Mutating a nanobody against a peptidase A2 domain

The site on this peptidase A2 domain-containing protein, from unclassified Elusimicrobiota, mixes two kinds of chemistry. Its strands present aromatic and aliphatic side chains, while a neighboring loop carries adjacent glutamates. A binder has to cover the nonpolar surface without stripping water from those carboxylates and leaving them unpartnered.

Target sequence: MDPPVVRSARTMLMPYIPVAIINIVNGQRFDCYALIDSGASMSLFPAVVATAIGIGQVENDMGESFCGIASQQATGYPHAVRLEVGGNGFDTSIYFSQQVGEETLLLGMKGFFDLFTVKIDTKKERIELAVIGGK

Starting nanobody (VHH): EVQLVESGGGLVQPGGSLRLSCAASGRIPENLYMGWFRQAPGKGRELVASISALYLKTYYPDSVEGRFTISRDNAKRMVYLQMNSLRAEDTAVYYCAAAITMRSTDDVLFWGQGTQVTVSS

Folding the sequences together gives this model.
């Protein structure tokens, strides 16, 4: 029985990991550090990243609202992409928004935690990802 | 893997100009802030310019604002620091840096080796 990992935002190293976001149609990629954020309801990236990988129309009819600090409402739009992490690619959905800052590159409950069990070991500065349902 | 290599340092008279360059090699993440720190003898490293990756937002402390300009060319993987109206107190080793957020030395993921700038009459 593994003990739960307890984290505080003020006392823990931020869990940034290197990933690539790949347009599955044209193969264009954006290499970045993205934040693993179990507090985000969806994986969420700035719209300029979608443009950088050749997604021409960010807005679609599947937009979802989200609320940031200070209660400001914003909208993200889901797009199917390939997420490359640890040398392996995984099809997933990422929400892009024109209403977030450029530092908002979040791997959230939809689009990341539905693919991986995540183990964060702050003392070892180590993050382990295990594919849910089969390796 | 990721390497940052500075160039363009040297000796210059007060009031003169220098342009520092930083070449990035390897697969550098495309969302990193790039910046320049400097370290005068006996002092800590201090941030003198930063530029964000996507929106190209710049920051300068008061001591250099109006005199220094940072820019980046993502296609060439280059970062530049144009330093004008140089003063003796600008004498330092200048370091190129890359970070997810660029606030202090603690945030920096990759450092260059540094290039000496000396402002002397």
């Amino acid at each position: 029985m593994d003990p739960p990992v307890v984290r505080s935002a003020r006392t823990m190293l931020m869990p940034y990991i290197p990933v690539a976001i790949i347009n599955i149609v044209n193969g264009q990629r954006f290499d970045c550090y993205a934040l693993i954020d179990s507090g985000a309801s969806m994986s969420l990236f700035p719209a300029v990243v979608a443009t950088a990988i050749g997604i021409g129309q960010v807005e679609n009819d599947m937009g979802e609202s989200f609320c940031g600090i200070a209660s400001q409402q914003a909208t993200g739009y889901p797009h199917a992409v390939r997420l490359e992490v640890g040398g392996n690619g995984f099809d997933t959905s990422i929400y892009f928004s024109q209403q977030v800052g450029e530092e908002t590159l979040l791997l959230g409950m939809k689009g990341f935690f539905d693919l991986f069990t995540v183990k964060i070991d702050t003392k070892k500065e180590r993050i382990e990802l295990a594919v849910i349902g089969g390796k | 893997e990721v390497q940052l290599v500075e160039s363009g340092g040297g000796l210059v008279q007060p009031g003169g100009s220098l342009r520092l360059s930083c070449a990035a090699s390897g697969r550098i993440p495309e969302n990193l802030y790039m910046g320049w720190f400097r370290q005068a003898p006996g002092k800590g490293r201090e941030l003198v310019a930063s530029i964000s990756a996507l929106y190209l937002k710049t920051y300068y402390p008061d001591s250099v604002e109006g005199r220094f300009t940072i820019s980046r060319d993502n296609a060439k993987r280059m970062v530049y620091l144009q330093m004008n109206s140089l003063r003796a107190e600008d004498t330092a080793v200048y370091y190129c840096a890359a970070a997810i957020t660029m606030r202090s030395t603690d945030d920096v993921l990759f450092w260059g080796q540094g290039t000496q700038v000396t402002v002397s009459s």

Residues were numbered sequentially along each chain, not by an antibody scheme. All structures and binding effects were computed with a model, and none was measured.

In the starting design, the first baseline, CDR1 lay along target F30 to Y33, CDR2 met target V48 and the loop around E102, and CDR3 covered target Y16 and Y33. Each variant was built on the current baseline and compared with it.

The first variant combined L54→R and Y55→N in CDR2. L54 had touched target F30, V48 and E102, while Y55 lay against target V48, G101 and E102 and hydrogen bonded to the V100 backbone. Predicted binding was much weaker. Both new residues bonded to target E102, but their nonpolar contacts with F30 and V48 were gone and the pose shifted. Polar side chains probably covered this patch poorly.

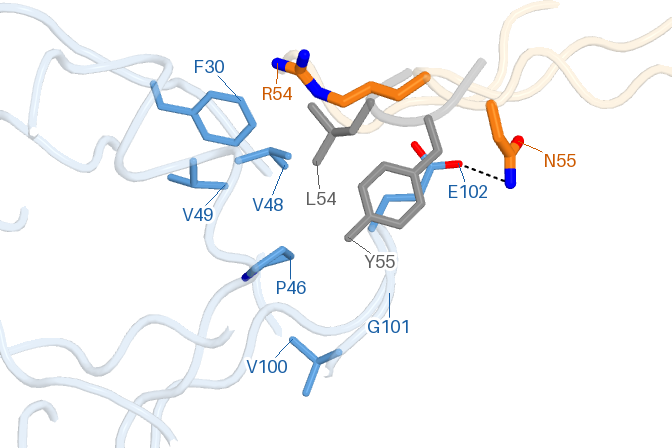
L54→R and Y55→N near target F30, V48 and E102, with old side chains gray, new ones orange and target residues blue. Each close-up shows one of several predicted models, with close polar atoms joined by dashes; the text counts only contacts that most of the models share.

L54→F alone replaced the leucine resting on target F30, V48 and E102. Predicted affinity was essentially unchanged, and leucine stayed. Phenylalanine kept the same partners, suggesting room for a larger hydrophobic group but little reward for it.

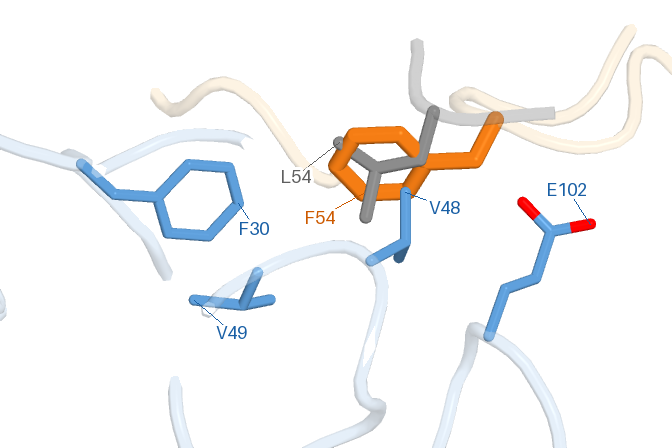
L54→F beside target F30, V48, V49 and E102.

E30→D was paired with Y55→G, which removed the ring beside the target's E102 loop. In CDR1, E30 had touched target F30 and bonded to the D31 backbone. Predicted affinity fell sharply. Aspartate preserved those interactions, whereas glycine made no lasting contact and binder L54 lost target F30. The missing ring was the likelier cause, and a new salt bridge from binder K57 to target E103 did not compensate.

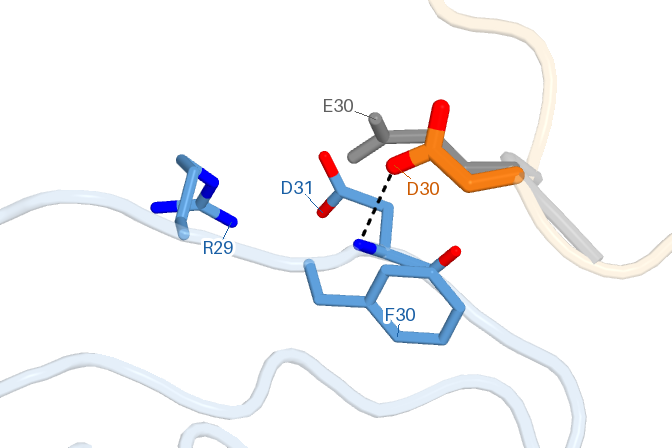
E30→D beside target R29, F30 and D31.

F110→M changed a CDR3 residue that only grazed target Y33. The mutation was predicted to stabilize the complex and entered the baseline. Methionine had no persistent target contact, and binder R27 lost its packing against target D31, so the contacts did not explain the gain.

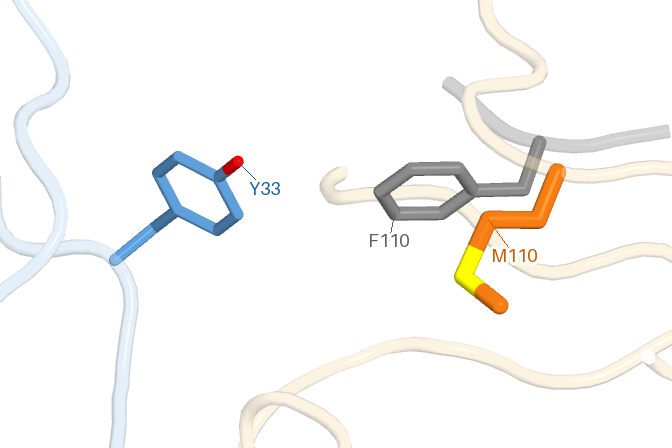
F110→M near target Y33.

Y55→W enlarged a ring that, in this baseline, touched target G101 and E102 and bonded to the V100 backbone. The variant was expected to be a weaker binder. Tryptophan lay against all three residues but lacked the bond to V100. Its bulkier shape may have suited the loop less well.

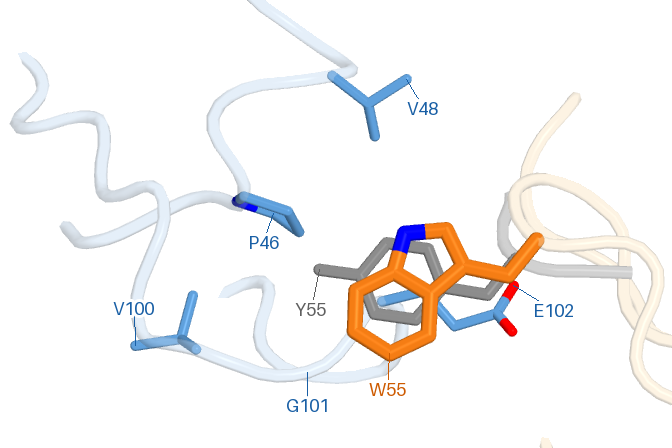
Y55→W beside target V100, G101 and E102.

Y55→G, removing the same ring from the target loop, was next combined with R103→E at a CDR3 position with no regular partner. Predicted binding was far weaker. The new glutamate formed a salt bridge with target R10, but glycine again sat out of contact and binder L54 again lost target F30. The repetition pointed toward the missing tyrosine without isolating it.

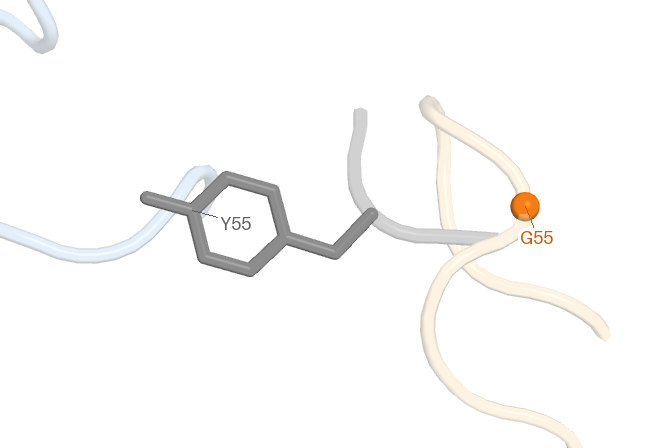
Y55→G with the old binder laid onto the new pose and no target residue close enough to draw.

E30→D returned alongside I100→L. Binder E30 had met target F30 and D31, and I100 in CDR3 had rested against target Y16 and Y33. Predicted affinity fell. Both replacements kept their partners, leaving no clear explanation in the contacts and no way to divide the cost between them.

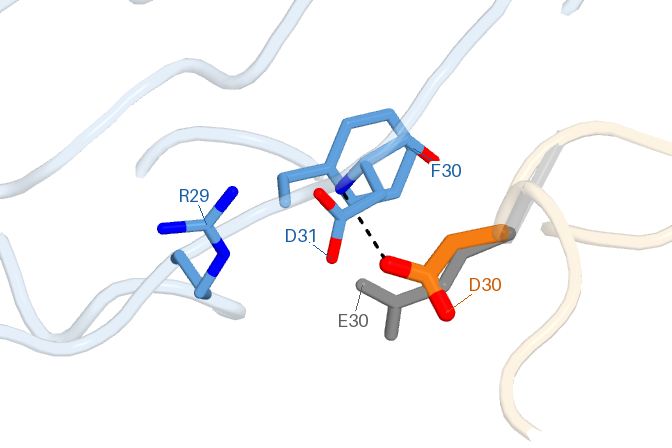
E30→D near target R29, F30 and D31.

L56→D and I100→W altered a CDR2 leucine that brushed target E102 and the isoleucine against target Y16 and Y33. The pair was predicted to destabilize the complex severely. No reliable binding geometry emerged. Repulsion near target E102 and crowding by tryptophan were both plausible.

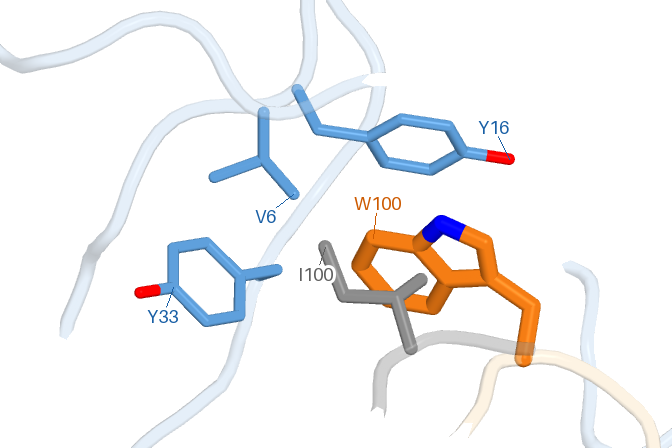
I100→W with target V6, Y16 and Y33.

I100→Y changed only the residue against target Y16 and Y33. Predicted binding was much weaker. The new ring still touched both tyrosines, so lost contacts were not the explanation. Taken with the leucine and tryptophan variants, this suggested a preference for the compact, beta-branched shape of isoleucine.

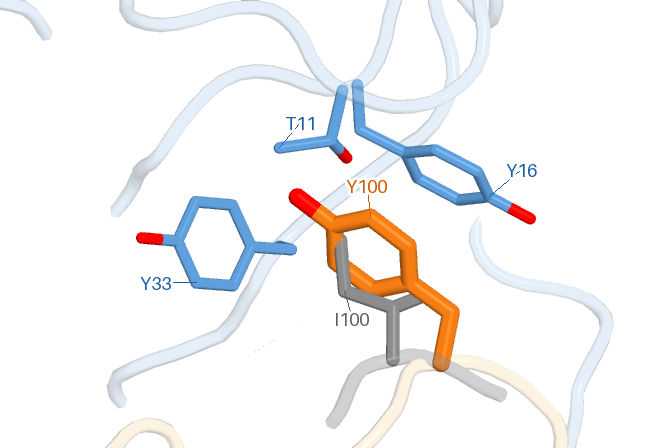
I100→Y beside target T11, Y16 and Y33.

S52→R came with R103→S. In CDR2, S52 had hydrogen bonded to target E102, while binder R103 had no consistent contact. Predicted affinity dropped steeply, and the nanobody could not be placed with confidence. Although arginine complements glutamate in charge, it may have been too long for the space that serine occupied.

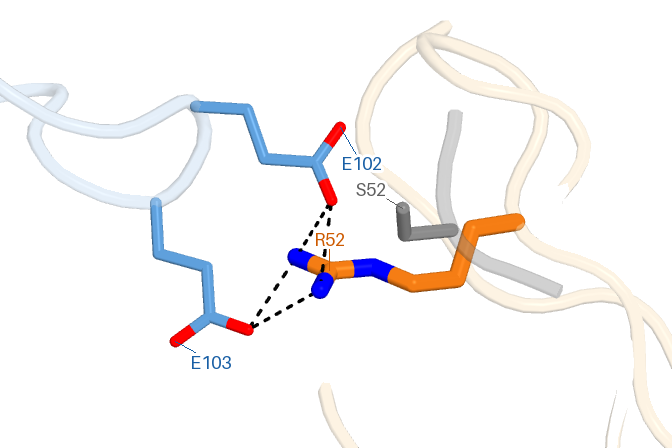
S52→R near target E102 and E103.

Y55→K put a positive charge where tyrosine had met target V100, G101 and E102. This was expected to give a weaker binder. Lysine kept its contact and backbone bond with E102, but lost the other two partners and formed no salt bridge. A flexible chain apparently could not substitute for the flat ring.

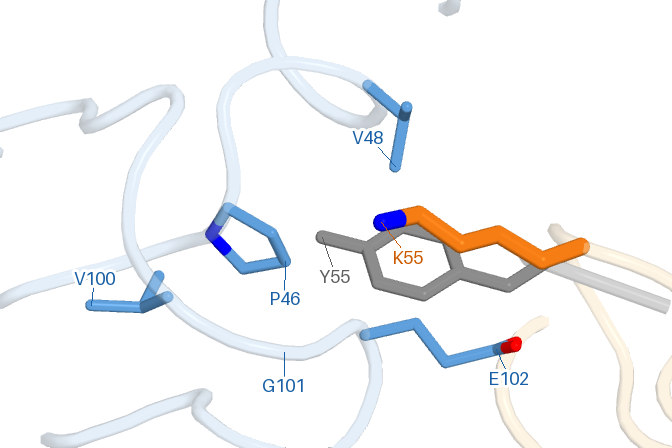
Y55→K beside target V48, V100, G101 and E102.

P29→E and N31→R both changed CDR1. P29 had touched target C32 and Y33, and N31 had nestled among target F30, C32 and L105 while bonding to the Y33 backbone. Predicted binding was far weaker, with no trustworthy pose to inspect. Arginine may have overfilled the asparagine's niche, though the glutamate could also have contributed.

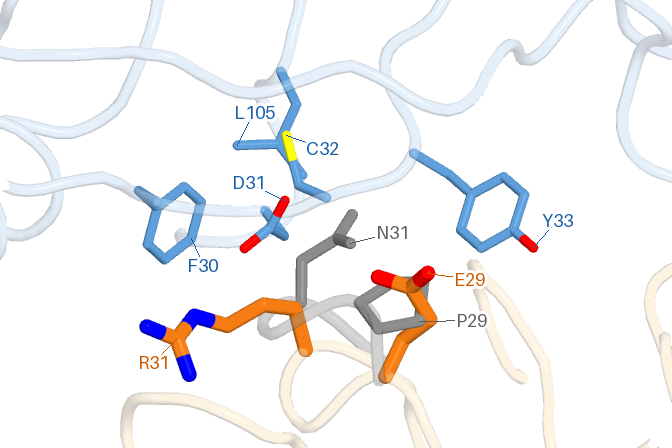
P29→E and N31→R with target F30, D31, C32, Y33 and L105.

L32→I moved the branch point of a CDR1 side chain touching target Y33. Predicted affinity declined. Isoleucine kept that contact, while binder Y55 lost its bond to target V100. A subtle change in loop shape was possible, but the contacts offered no firm reason.

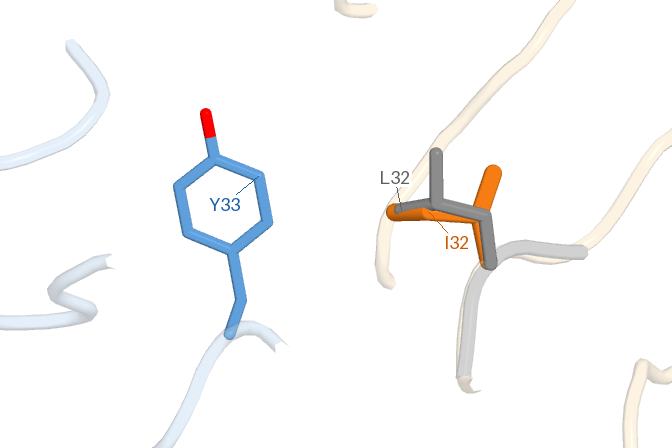
L32→I beside target Y33.

P29→K was combined with D107→Y. The proline had lain against target C32 and Y33, and D107 in CDR3 had only skimmed target M12. Predicted affinity rose, and both mutations joined the baseline. Lysine kept the proline's partners and added target D31, while tyrosine spread over target L13, M14 and Y16. The extra nonpolar coverage plausibly helped, although neither mutation was tested alone. Binder Y55 lost its bond to target V100 here too, suggesting that this bond was dispensable.

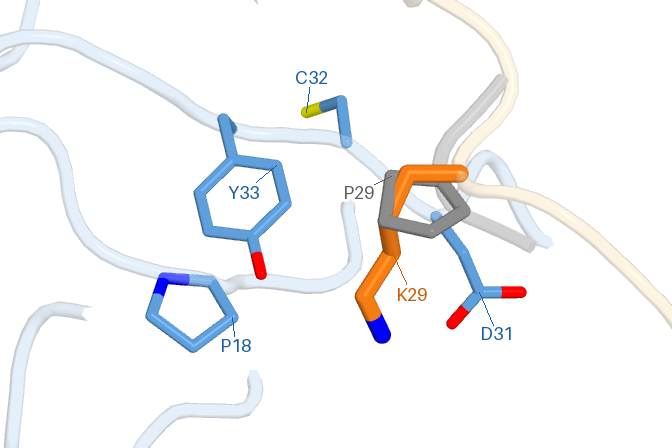
P29→K beside target P18, D31, C32 and Y33.

S52→T added a methyl group to the serine bonded to target E102. Predicted binding stayed about level, and serine was retained. Threonine kept the bond and added packing against E102, while binder Y107 lost target L13. Either small hydroxyl side chain seemed adequate.

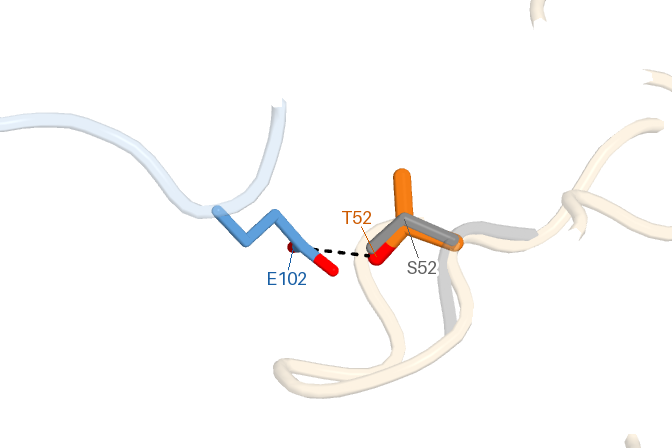
S52→T beside target E102.

L54→Y and Y55→R replaced two residues touching target V48 and E102, with L54 also reaching target F30. The variant was expected to be a much weaker binder. The new tyrosine still covered F30 and V48, while arginine bonded to target V100 and E102 but did not reach V48. Losing the ring at binder position 55 was a likely cost, though the hydroxyl added at 54 may also have mattered.

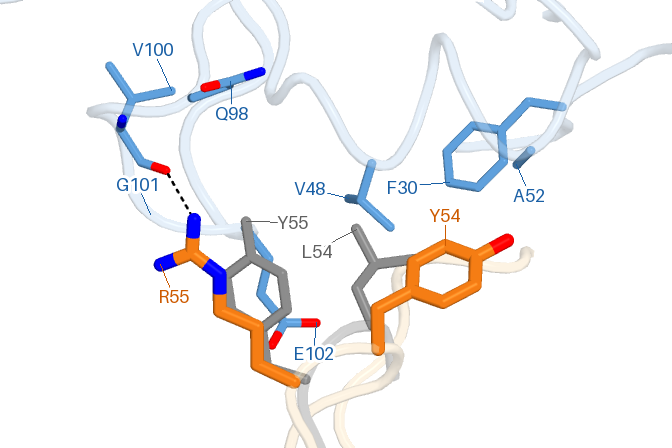
L54→Y and Y55→R among target F30, V48, V100 and E102.

S52→N and T101→V changed the serine bonded to target E102 and a CDR3 threonine in glancing contact with target E103. They were predicted to destabilize the complex greatly, and the binding geometry was left uncertain. As with arginine, limited room at binder position 52 was a possible cause, but the valine's share was unknown.

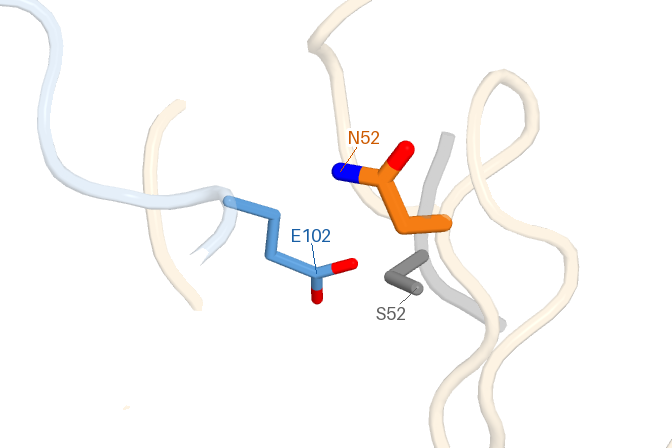
S52→N near target E102.

The best design carried P29→K, D107→Y and F110→M. It had a confidently modelled interface and stronger predicted binding than the start.

Final sequence: EVQLVESGGGLVQPGGSLRLSCAASGRIKENLYMGWFRQAPGKGRELVASISALYLKTYYPDSVEGRFTISRDNAKRMVYLQMNSLRAEDTAVYYCAAAITMRSTDYVLMWGQGTQVTVSS

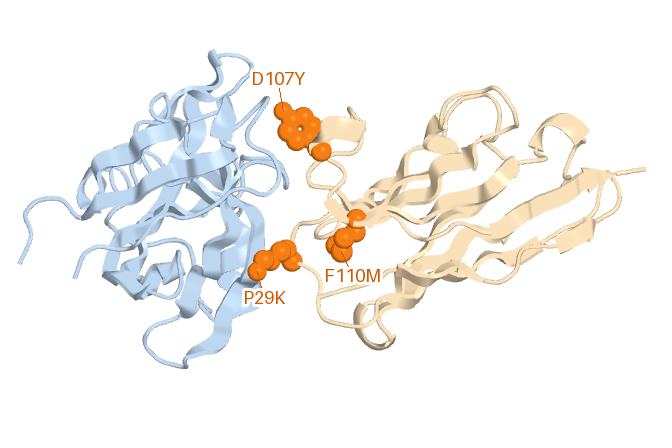
The final complex, with the target pale blue, the binder pale orange and side chains that differ from the start as orange spheres.

The predictions favored a binder that met the acidic loop with hydrogen bonds and covered the nonpolar surface beside it. In CDR2, that meant serine or threonine at 52 for target E102, leucine or phenylalanine at 54 over target F30 and V48, and tyrosine at 55, with the backbone at 54 and 55 also bonding to E102. In CDR1, they favored keeping E30 and N31, which bonded to the target strand's backbone, and L32 against target Y33. In CDR3, isoleucine at 100 best suited target Y16 and Y33. The gains came from binder M110, for unclear reasons, and from K29 together with Y107, which extended coverage to target L13 and M14.

The predictions argued against replacing binder Y55 or placing an aromatic ring at 100. Less directly, through paired mutations, they also disfavored larger side chains at 31 or anything bigger than threonine at 52. Adding positive charge to CDR2 never improved predicted binding, despite the target's nearby glutamates.